# Nanobody design against a TIGR02444 family protein from Hyphomicrobiales

Target sequence: MQESSSFWNFSLRFYAAPGVADACLDLQDRFGVDVNILLYLLWQAQRGRRLAKTEVEQLIALSQDWQLHVVRPLRDARRFLKDPGPIWSSPEVASLRQRLKQEELIAEHLQQDAMEAAFSNPGEADDRVVAAKANCEAYAGILKVNFPDQQLATLSASLSRQP

Starting nanobody, numbered sequentially rather than by an antibody scheme: QVQLVESGGGLVQPRGSLRLSCAASGFGFSSFDMSWYRQAPGKEREMVSTIEARTGKTNYSDSVKGRFTISRDNAKNTVYLHMNSLKPEDTAVYYCNAETQFSNPWGQGTQVTVSS

All structures and binding effects here are computed predictions, not experimental measurements.

## Step 1: G28→T

The replacement G28→T scored below the starting design, which remained the parent. In CDR1, the binder's glycine had formed a backbone-to-backbone hydrogen bond with target A16. Threonine lost that bond and only grazed A16 and A17, while binder T100 lost its packing against target Y15. A branched side chain may hinder the close backbone approach that glycine allows.

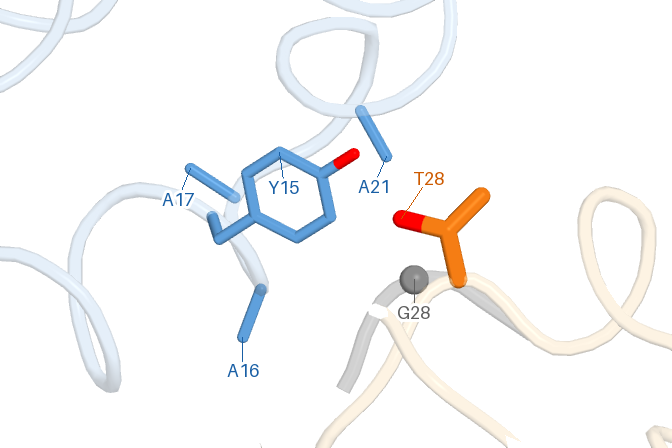
G28→T, with the old residue in gray, the new in orange and target Y15, A16, A17 and A21 in blue. Only one of the repeated predictions is pictured each time, with dashes for its possible hydrogen bonds; some don't hold up in repeat predictions, and the text doesn't count them.

## Step 2: K57→R + Q101→M + N104→Q

Together, K57→R + Q101→M + N104→Q scored about level with the parent and were not kept. In CDR3, methionine preserved the packing against target Y15, V35 and E108 but gave up glutamine's hydrogen bond to E108. Binder Q104 still hydrogen-bonded to target Q98 and Q102, though it no longer lay against target K101. In CDR2, position 57 lost its faint contact with target D83. Small gains and losses may have cancelled.

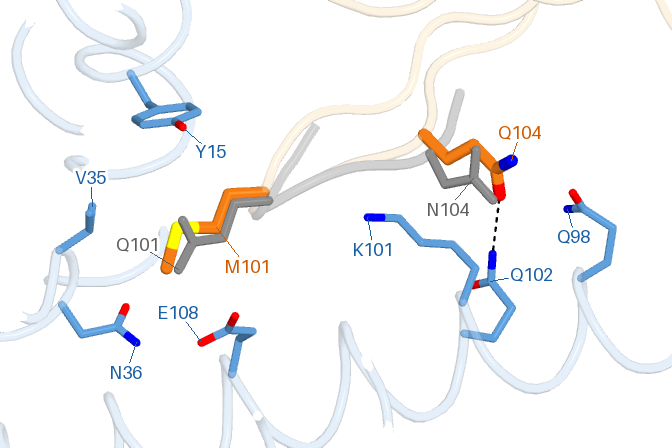
Q101→M and N104→Q, with target Y15, V35, Q98, K101, Q102 and E108.

## Step 3: T55→D + Q101→R + F102→Y

The variant T55→D + Q101→R + F102→Y was superior by the score and became the parent. Binder R101 stayed against target Y15 and V35, turned the hydrogen bond with E108 into a salt bridge and added a hydrogen bond to Q28, despite lying near the positive R75.

Binder Y102 kept phenylalanine's contacts with target W8, Y15 and L39, exchanged V35 for S11 and L12, and hydrogen-bonded to N36. Position 55 in CDR2 had no stable contact before or after. The new polar bonds plausibly helped, but no replacement was isolated.

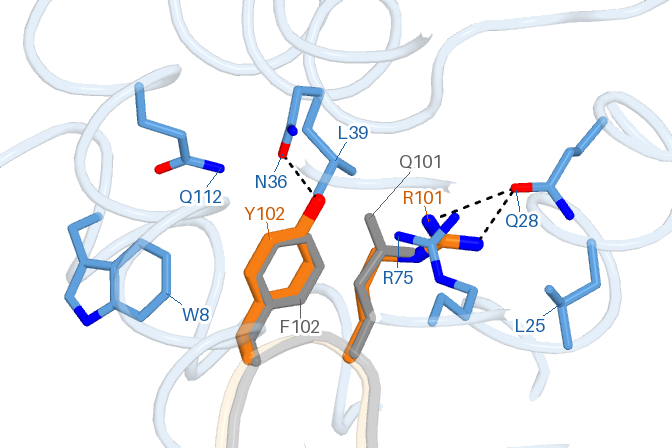
Q101→R and F102→Y, with target W8, Q28, N36, L39 and R75.

## Step 4: S31→N + R101→W + Y102→I

With S31→N + R101→W + Y102→I, the design scored far below the parent. It could not be placed reliably on the target, so its contacts are unknown. In the parent, CDR1 residue S31 hydrogen-bonded to target D22. The replacements also removed the charge that paired with target E108 and the ring that lay among W8, Y15 and L39; either loss could have been costly.

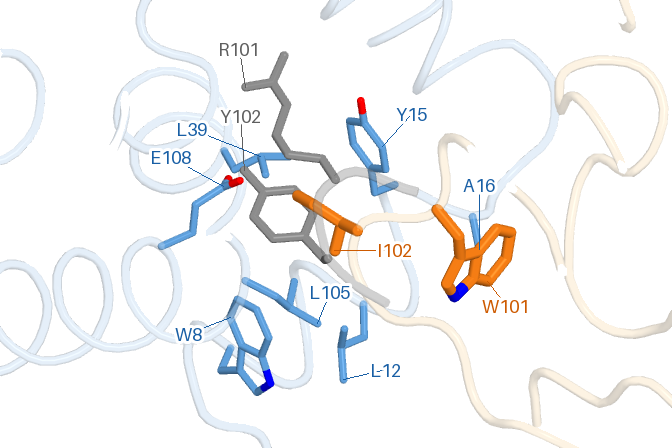
R101→W and Y102→I, with target W8, L12, Y15, L39 and E108.

## Step 5: R101→S + Y102→H

The pair R101→S + Y102→H was far inferior by the score. The model found no dependable binding arrangement. Serine lacks the reach and charge that arginine used at target Q28 and E108, and histidine is smaller and more polar than the tyrosine beside W8 and L39. Both changes may have weakened the hold of CDR3.

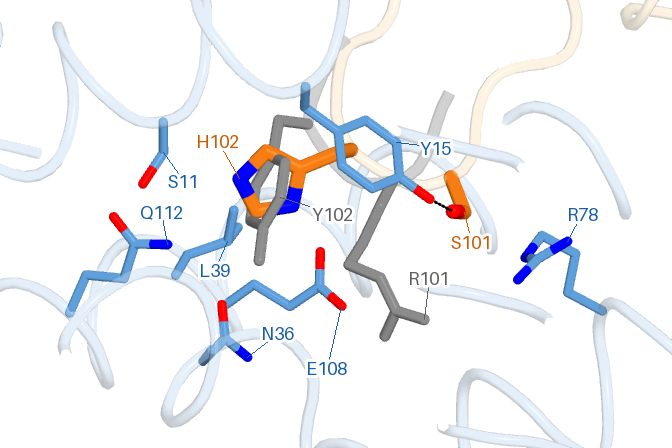
R101→S and Y102→H, with target Y15, N36, L39 and E108.

## Step 6: F27→L

Made alone, F27→L scored below the parent. Leucine touched target A16, as phenylalanine had, but its CDR1 neighbours lost contacts: S31 with target D22, and F32 with target Y15 and A16. The cost may have come from a disturbed loop with nothing gained in return.

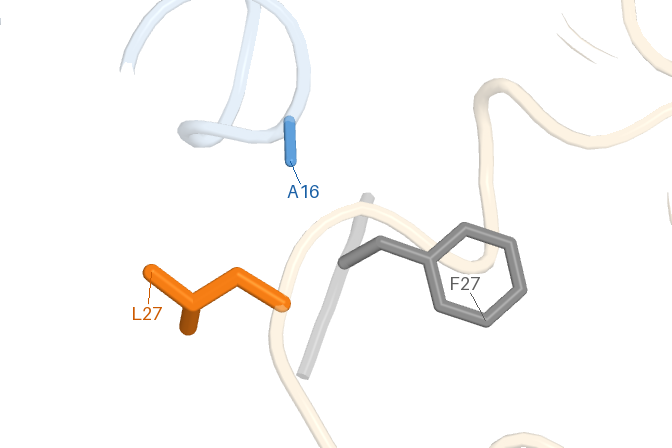
F27→L beside target A16.

## Step 7: R101→E + Y102→F

Combining R101→E + Y102→F put the score far below the parent's. Binder E101 still touched target Y15 and formed a salt bridge with R75, but it lost Q28 and V35 and lay close to the acidic E104 and E108. Binder F102 remained among target W8, Y15 and L39, without a hydroxyl for N36. Since the starting design also had F102, charge repulsion is a likely contributor, though the two effects were not separated.

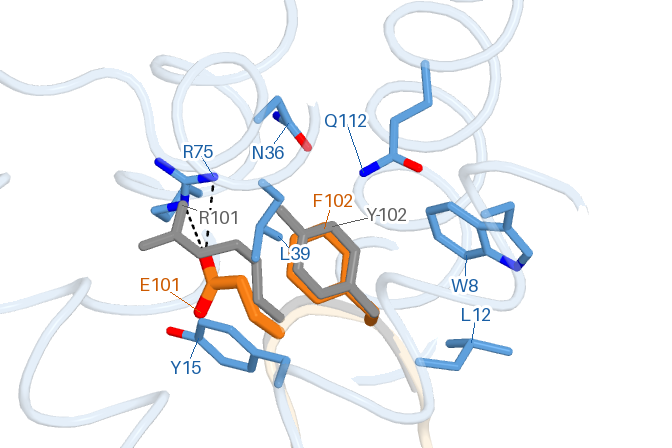
R101→E and Y102→F, with target W8, Y15, N36, L39 and R75.

## Step 8: F27→E + E99→I

The pair F27→E + E99→I scored above the parent and replaced it. In CDR3, E99 had formed salt bridges with target R78 and R97. Isoleucine instead settled against target K101, Q102 and L105, a helical surface where leucine and the hydrocarbon portions of the polar side chains could suit it. Binder E27 only brushed target A16 and P18.

The binder shifted, and its S31 and F32 lost the same contacts as in step 6. In return, binder D33 gained a salt bridge with target K101, S35 a hydrogen bond to target Q98, and Q1 contact with target L12. The benefit cannot be assigned to either replacement alone.

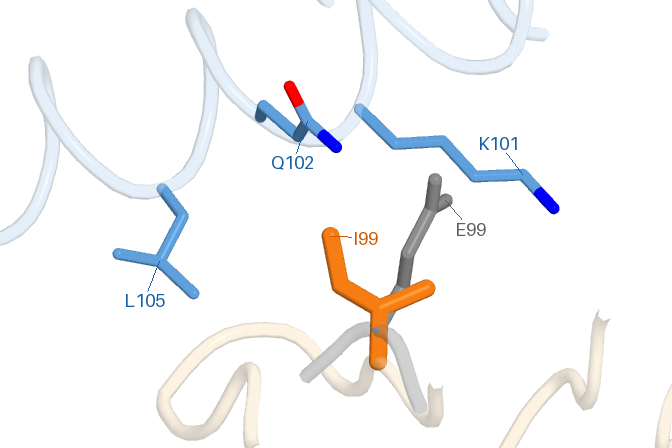
E99→I with target K101, Q102 and L105, the old binder overlaid on the new pose.

## Step 9: S35→D + D55→E

By the score, S35→D + D55→E was far inferior to the parent. Binder D35 traded serine's hydrogen bond to target Q98 for a salt bridge with R97. Binder D55 had by now paired with target K82, but the longer glutamate found no lasting partner.

The pose moved: binder D33 switched from target K101 to K82, while Q1 left target L12 and T50 left target Q98. The added salt bridge apparently did not offset this rearrangement.

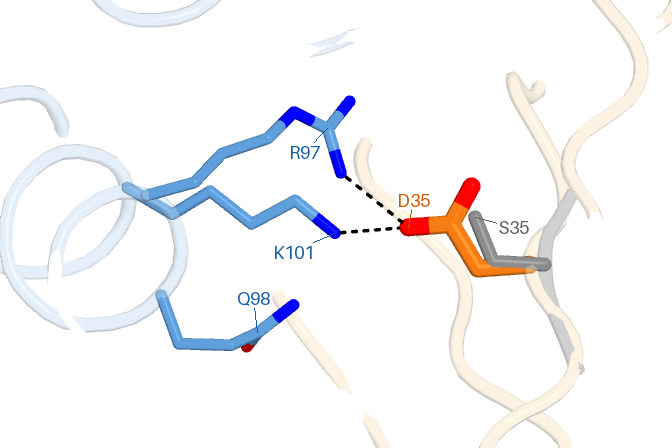
S35→D with target R97, Q98 and K101, the old binder overlaid on the new pose.

## Step 10: Y102→A

On its own, Y102→A scored far below the parent. No reliable complex was predicted. The tyrosine had nestled among target W8, S11, Y15, V35, N36 and L39 and hydrogen-bonded to N36. A methyl group cannot fill that largely hydrophobic pocket, which suggests that the ring anchors the interface.

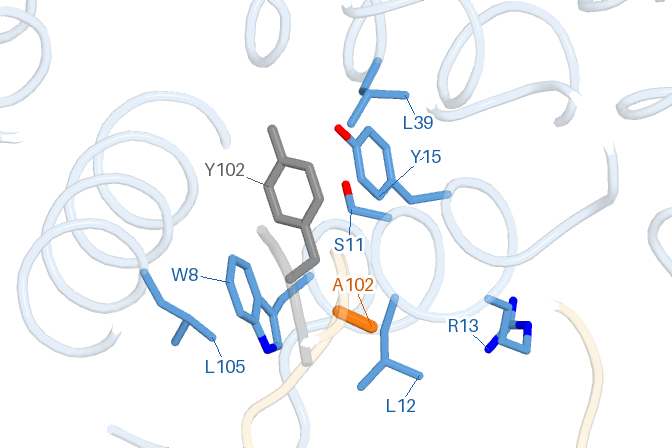
Y102→A with target W8, S11, Y15 and L39, the variant overlaid on the parent's pose.

## Step 11: T100→N

T100→N proved superior by the score and was carried forward. Both side chains rested against target Y15, and the only other change was that binder E52 lost a salt bridge with target K82. The contacts do not explain the gain; the unbranched β-carbon of asparagine might suit the CDR3 backbone better.

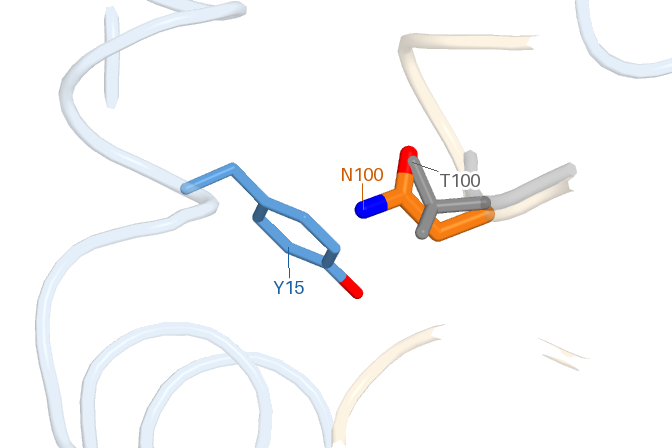
T100→N beside target Y15.

## Step 12: K57→Y + R101→E

The score for K57→Y + R101→E fell below the parent's. Binder Y57 stayed against target K82 and hydrogen-bonded to its backbone, but lost lysine's salt bridge with D83. Binder E101 hydrogen-bonded to target Y15 and touched L25, giving up Q28, V35 and E108.

Elsewhere, binder E52 regained its bridge to target K82, and S35 lost its bond to target Q98. Removing two cations that each had an acidic partner probably outweighed the new bonds.

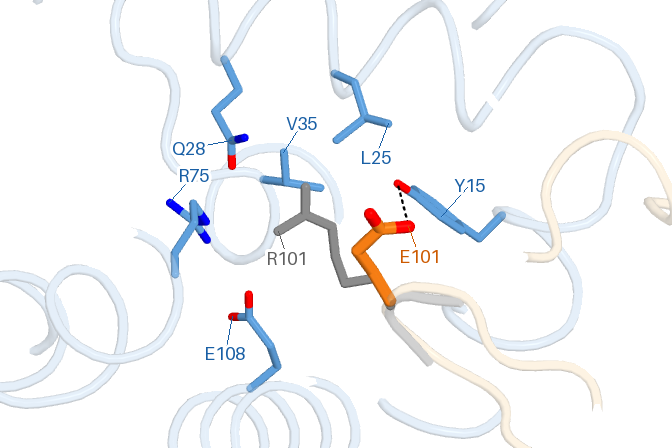
R101→E with target Y15, L25, Q28, V35 and E108.

## Step 13: E52→Q + Y102→H

The design carrying E52→Q + Y102→H scored far below the parent. It docked differently. In CDR2, E52 had touched target K82 and formed salt bridges with R97 and K101, whereas the neutral glutamine ended up against W8. Binder H102 left the pocket for target R78, K101 and L105. Weakening both a charged and an aromatic attachment may have released the original pose.

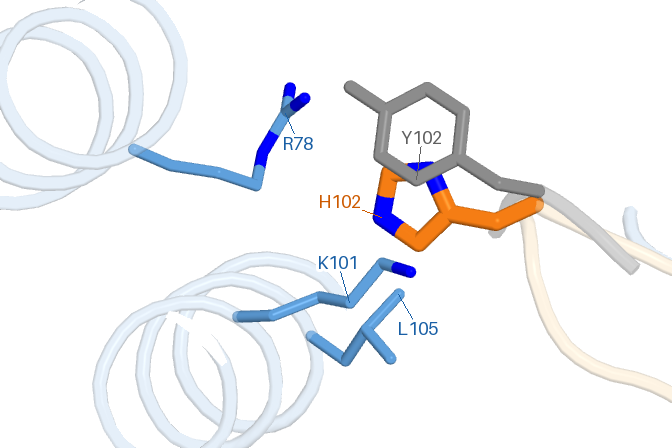
Y102→H with target R78, K101 and L105, the old binder overlaid on the new pose.

## Step 14: R101→G

The single replacement R101→G was inferior by the score. Glycine only skimmed target Y15 and L105, losing arginine's packing, its hydrogen bond to Q28 and its salt bridge with E108. Those contacts appear to be worth more than any repulsion from target R75.

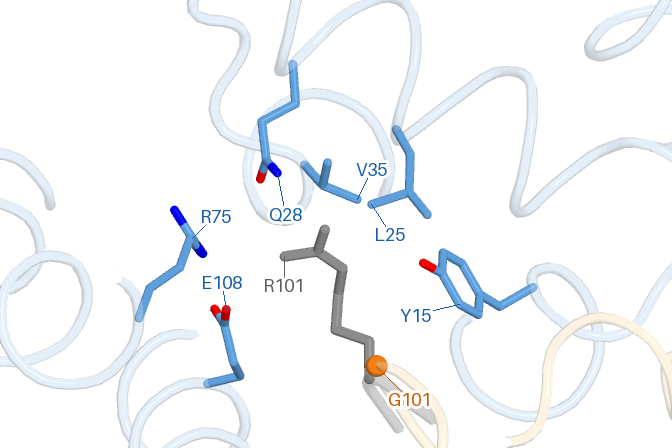
R101→G with target Y15, Q28, V35, R75 and E108.

## Step 15: R101→V + N104→Y

With R101→V + N104→Y, the score dropped far below that of the parent. Binder V101 touched target Y15 and E108 but made no polar bonds and lost V35. At position 104, asparagine had only lightly contacted target Q102 and L105; tyrosine lay against Q102 and hydrogen-bonded to it. Losing arginine probably contributed, but the contacts do not explain why the drop was larger than with glycine.

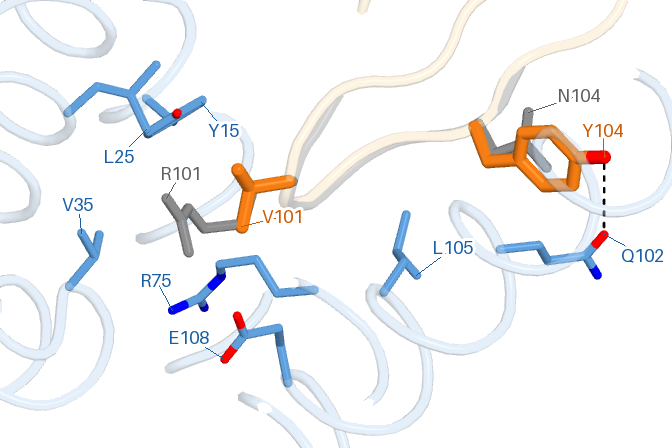
R101→V and N104→Y, with target Y15, V35, Q102, L105 and E108.

## Step 16: S103→P

The variant S103→P scored far below the parent. Its placement on the target was uncertain. Serine had sat against target L12, directly after the binder's Y102. Proline restricts the backbone and removes an amide hydrogen, so it may have distorted the loop that presents the tyrosine.

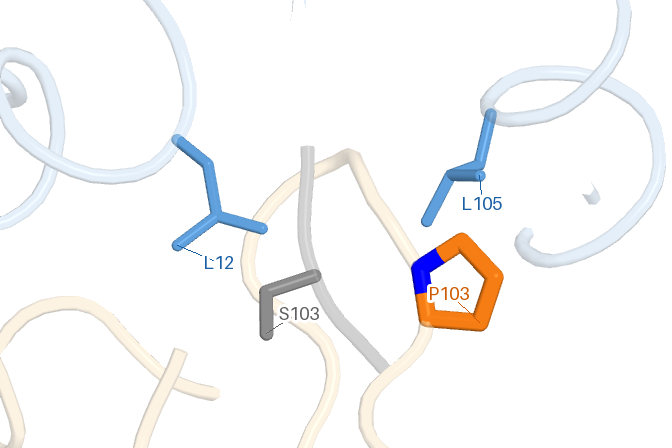
S103→P with target L12 and L105, the variant overlaid on the parent's pose.

## Step 17: R101→D

Judged by the score, R101→D was inferior to the parent. Aspartate touched and hydrogen-bonded to target Y15, but lost Q28, V35 and E108 and sat near the acidic E104. As with glutamate, a negative charge seems poorly suited to this patch, although the glycine result suggests that losing arginine is costly in itself.

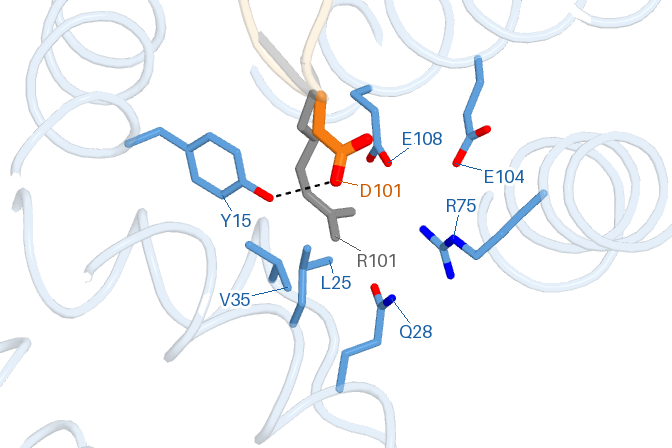
R101→D with target Y15, Q28, V35, E104 and E108.

## Step 18: S103→L

S103→L scored below the parent, which was retained. Leucine lay against target L12, as serine had, and binder Y102 also gained contact with L12. These contacts do not account for the decline, though a small residue may fit this part of the loop more comfortably.

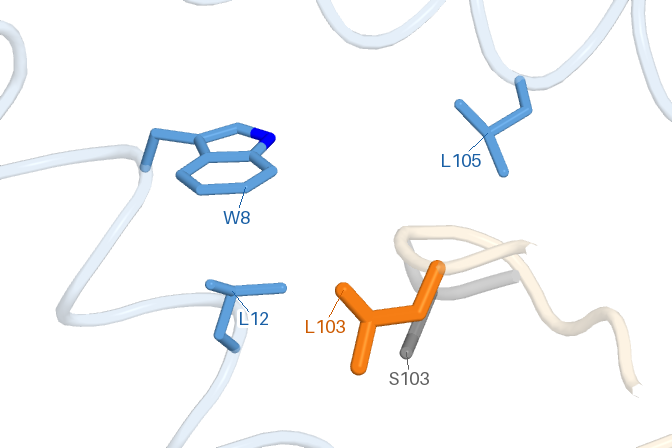
S103→L with target W8, L12 and L105.

## The final design

The best design came from step 11 and carried F27→E + T55→D + E99→I + T100→N + Q101→R + F102→Y. It scored far above the start, and its interface was predicted with confidence.

Final sequence: QVQLVESGGGLVQPRGSLRLSCAASGEGFSSFDMSWYRQAPGKEREMVSTIEARDGKTNYSDSVKGRFTISRDNAKNTVYLHMNSLKPEDTAVYYCNAINRYSNPWGQGTQVTVSS

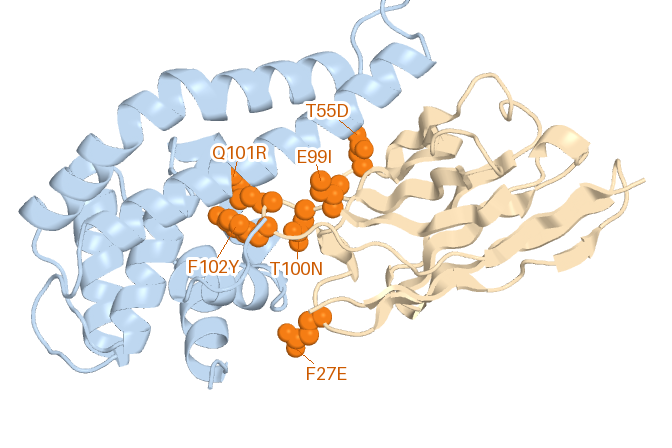
The final complex, with the target in pale blue, the binder in pale orange and side chains that differ from the start as orange spheres.

## What the predictions favor for this target

CDR3 carries the core of the predicted interface. Binder position 102 favors a large aromatic ring among target W8, Y15 and L39, with tyrosine also bonding to N36. Position 101 favors arginine, which lies along target Y15 and V35 and reaches Q28 and E108. Around them, the best design has isoleucine at 99 against target K101, Q102 and L105, asparagine at 100 beside Y15, and serine at 103 beside L12.

Outside CDR3, the predictions favor keeping the binder's acidic D33, E52 and D55 opposite target K82, R97 and K101, with binder K57 paired to target D83. Glycine at binder position 28 preserves the backbone bond to target A16, and serine at 35 bonds to target Q98.

The predictions argue against shrinking the side chain at binder position 102, placing glycine or an acid at 101, putting proline or leucine at 103, and introducing threonine at 28. They also discourage adding a salt bridge or hydrogen bond at the expense of established contacts.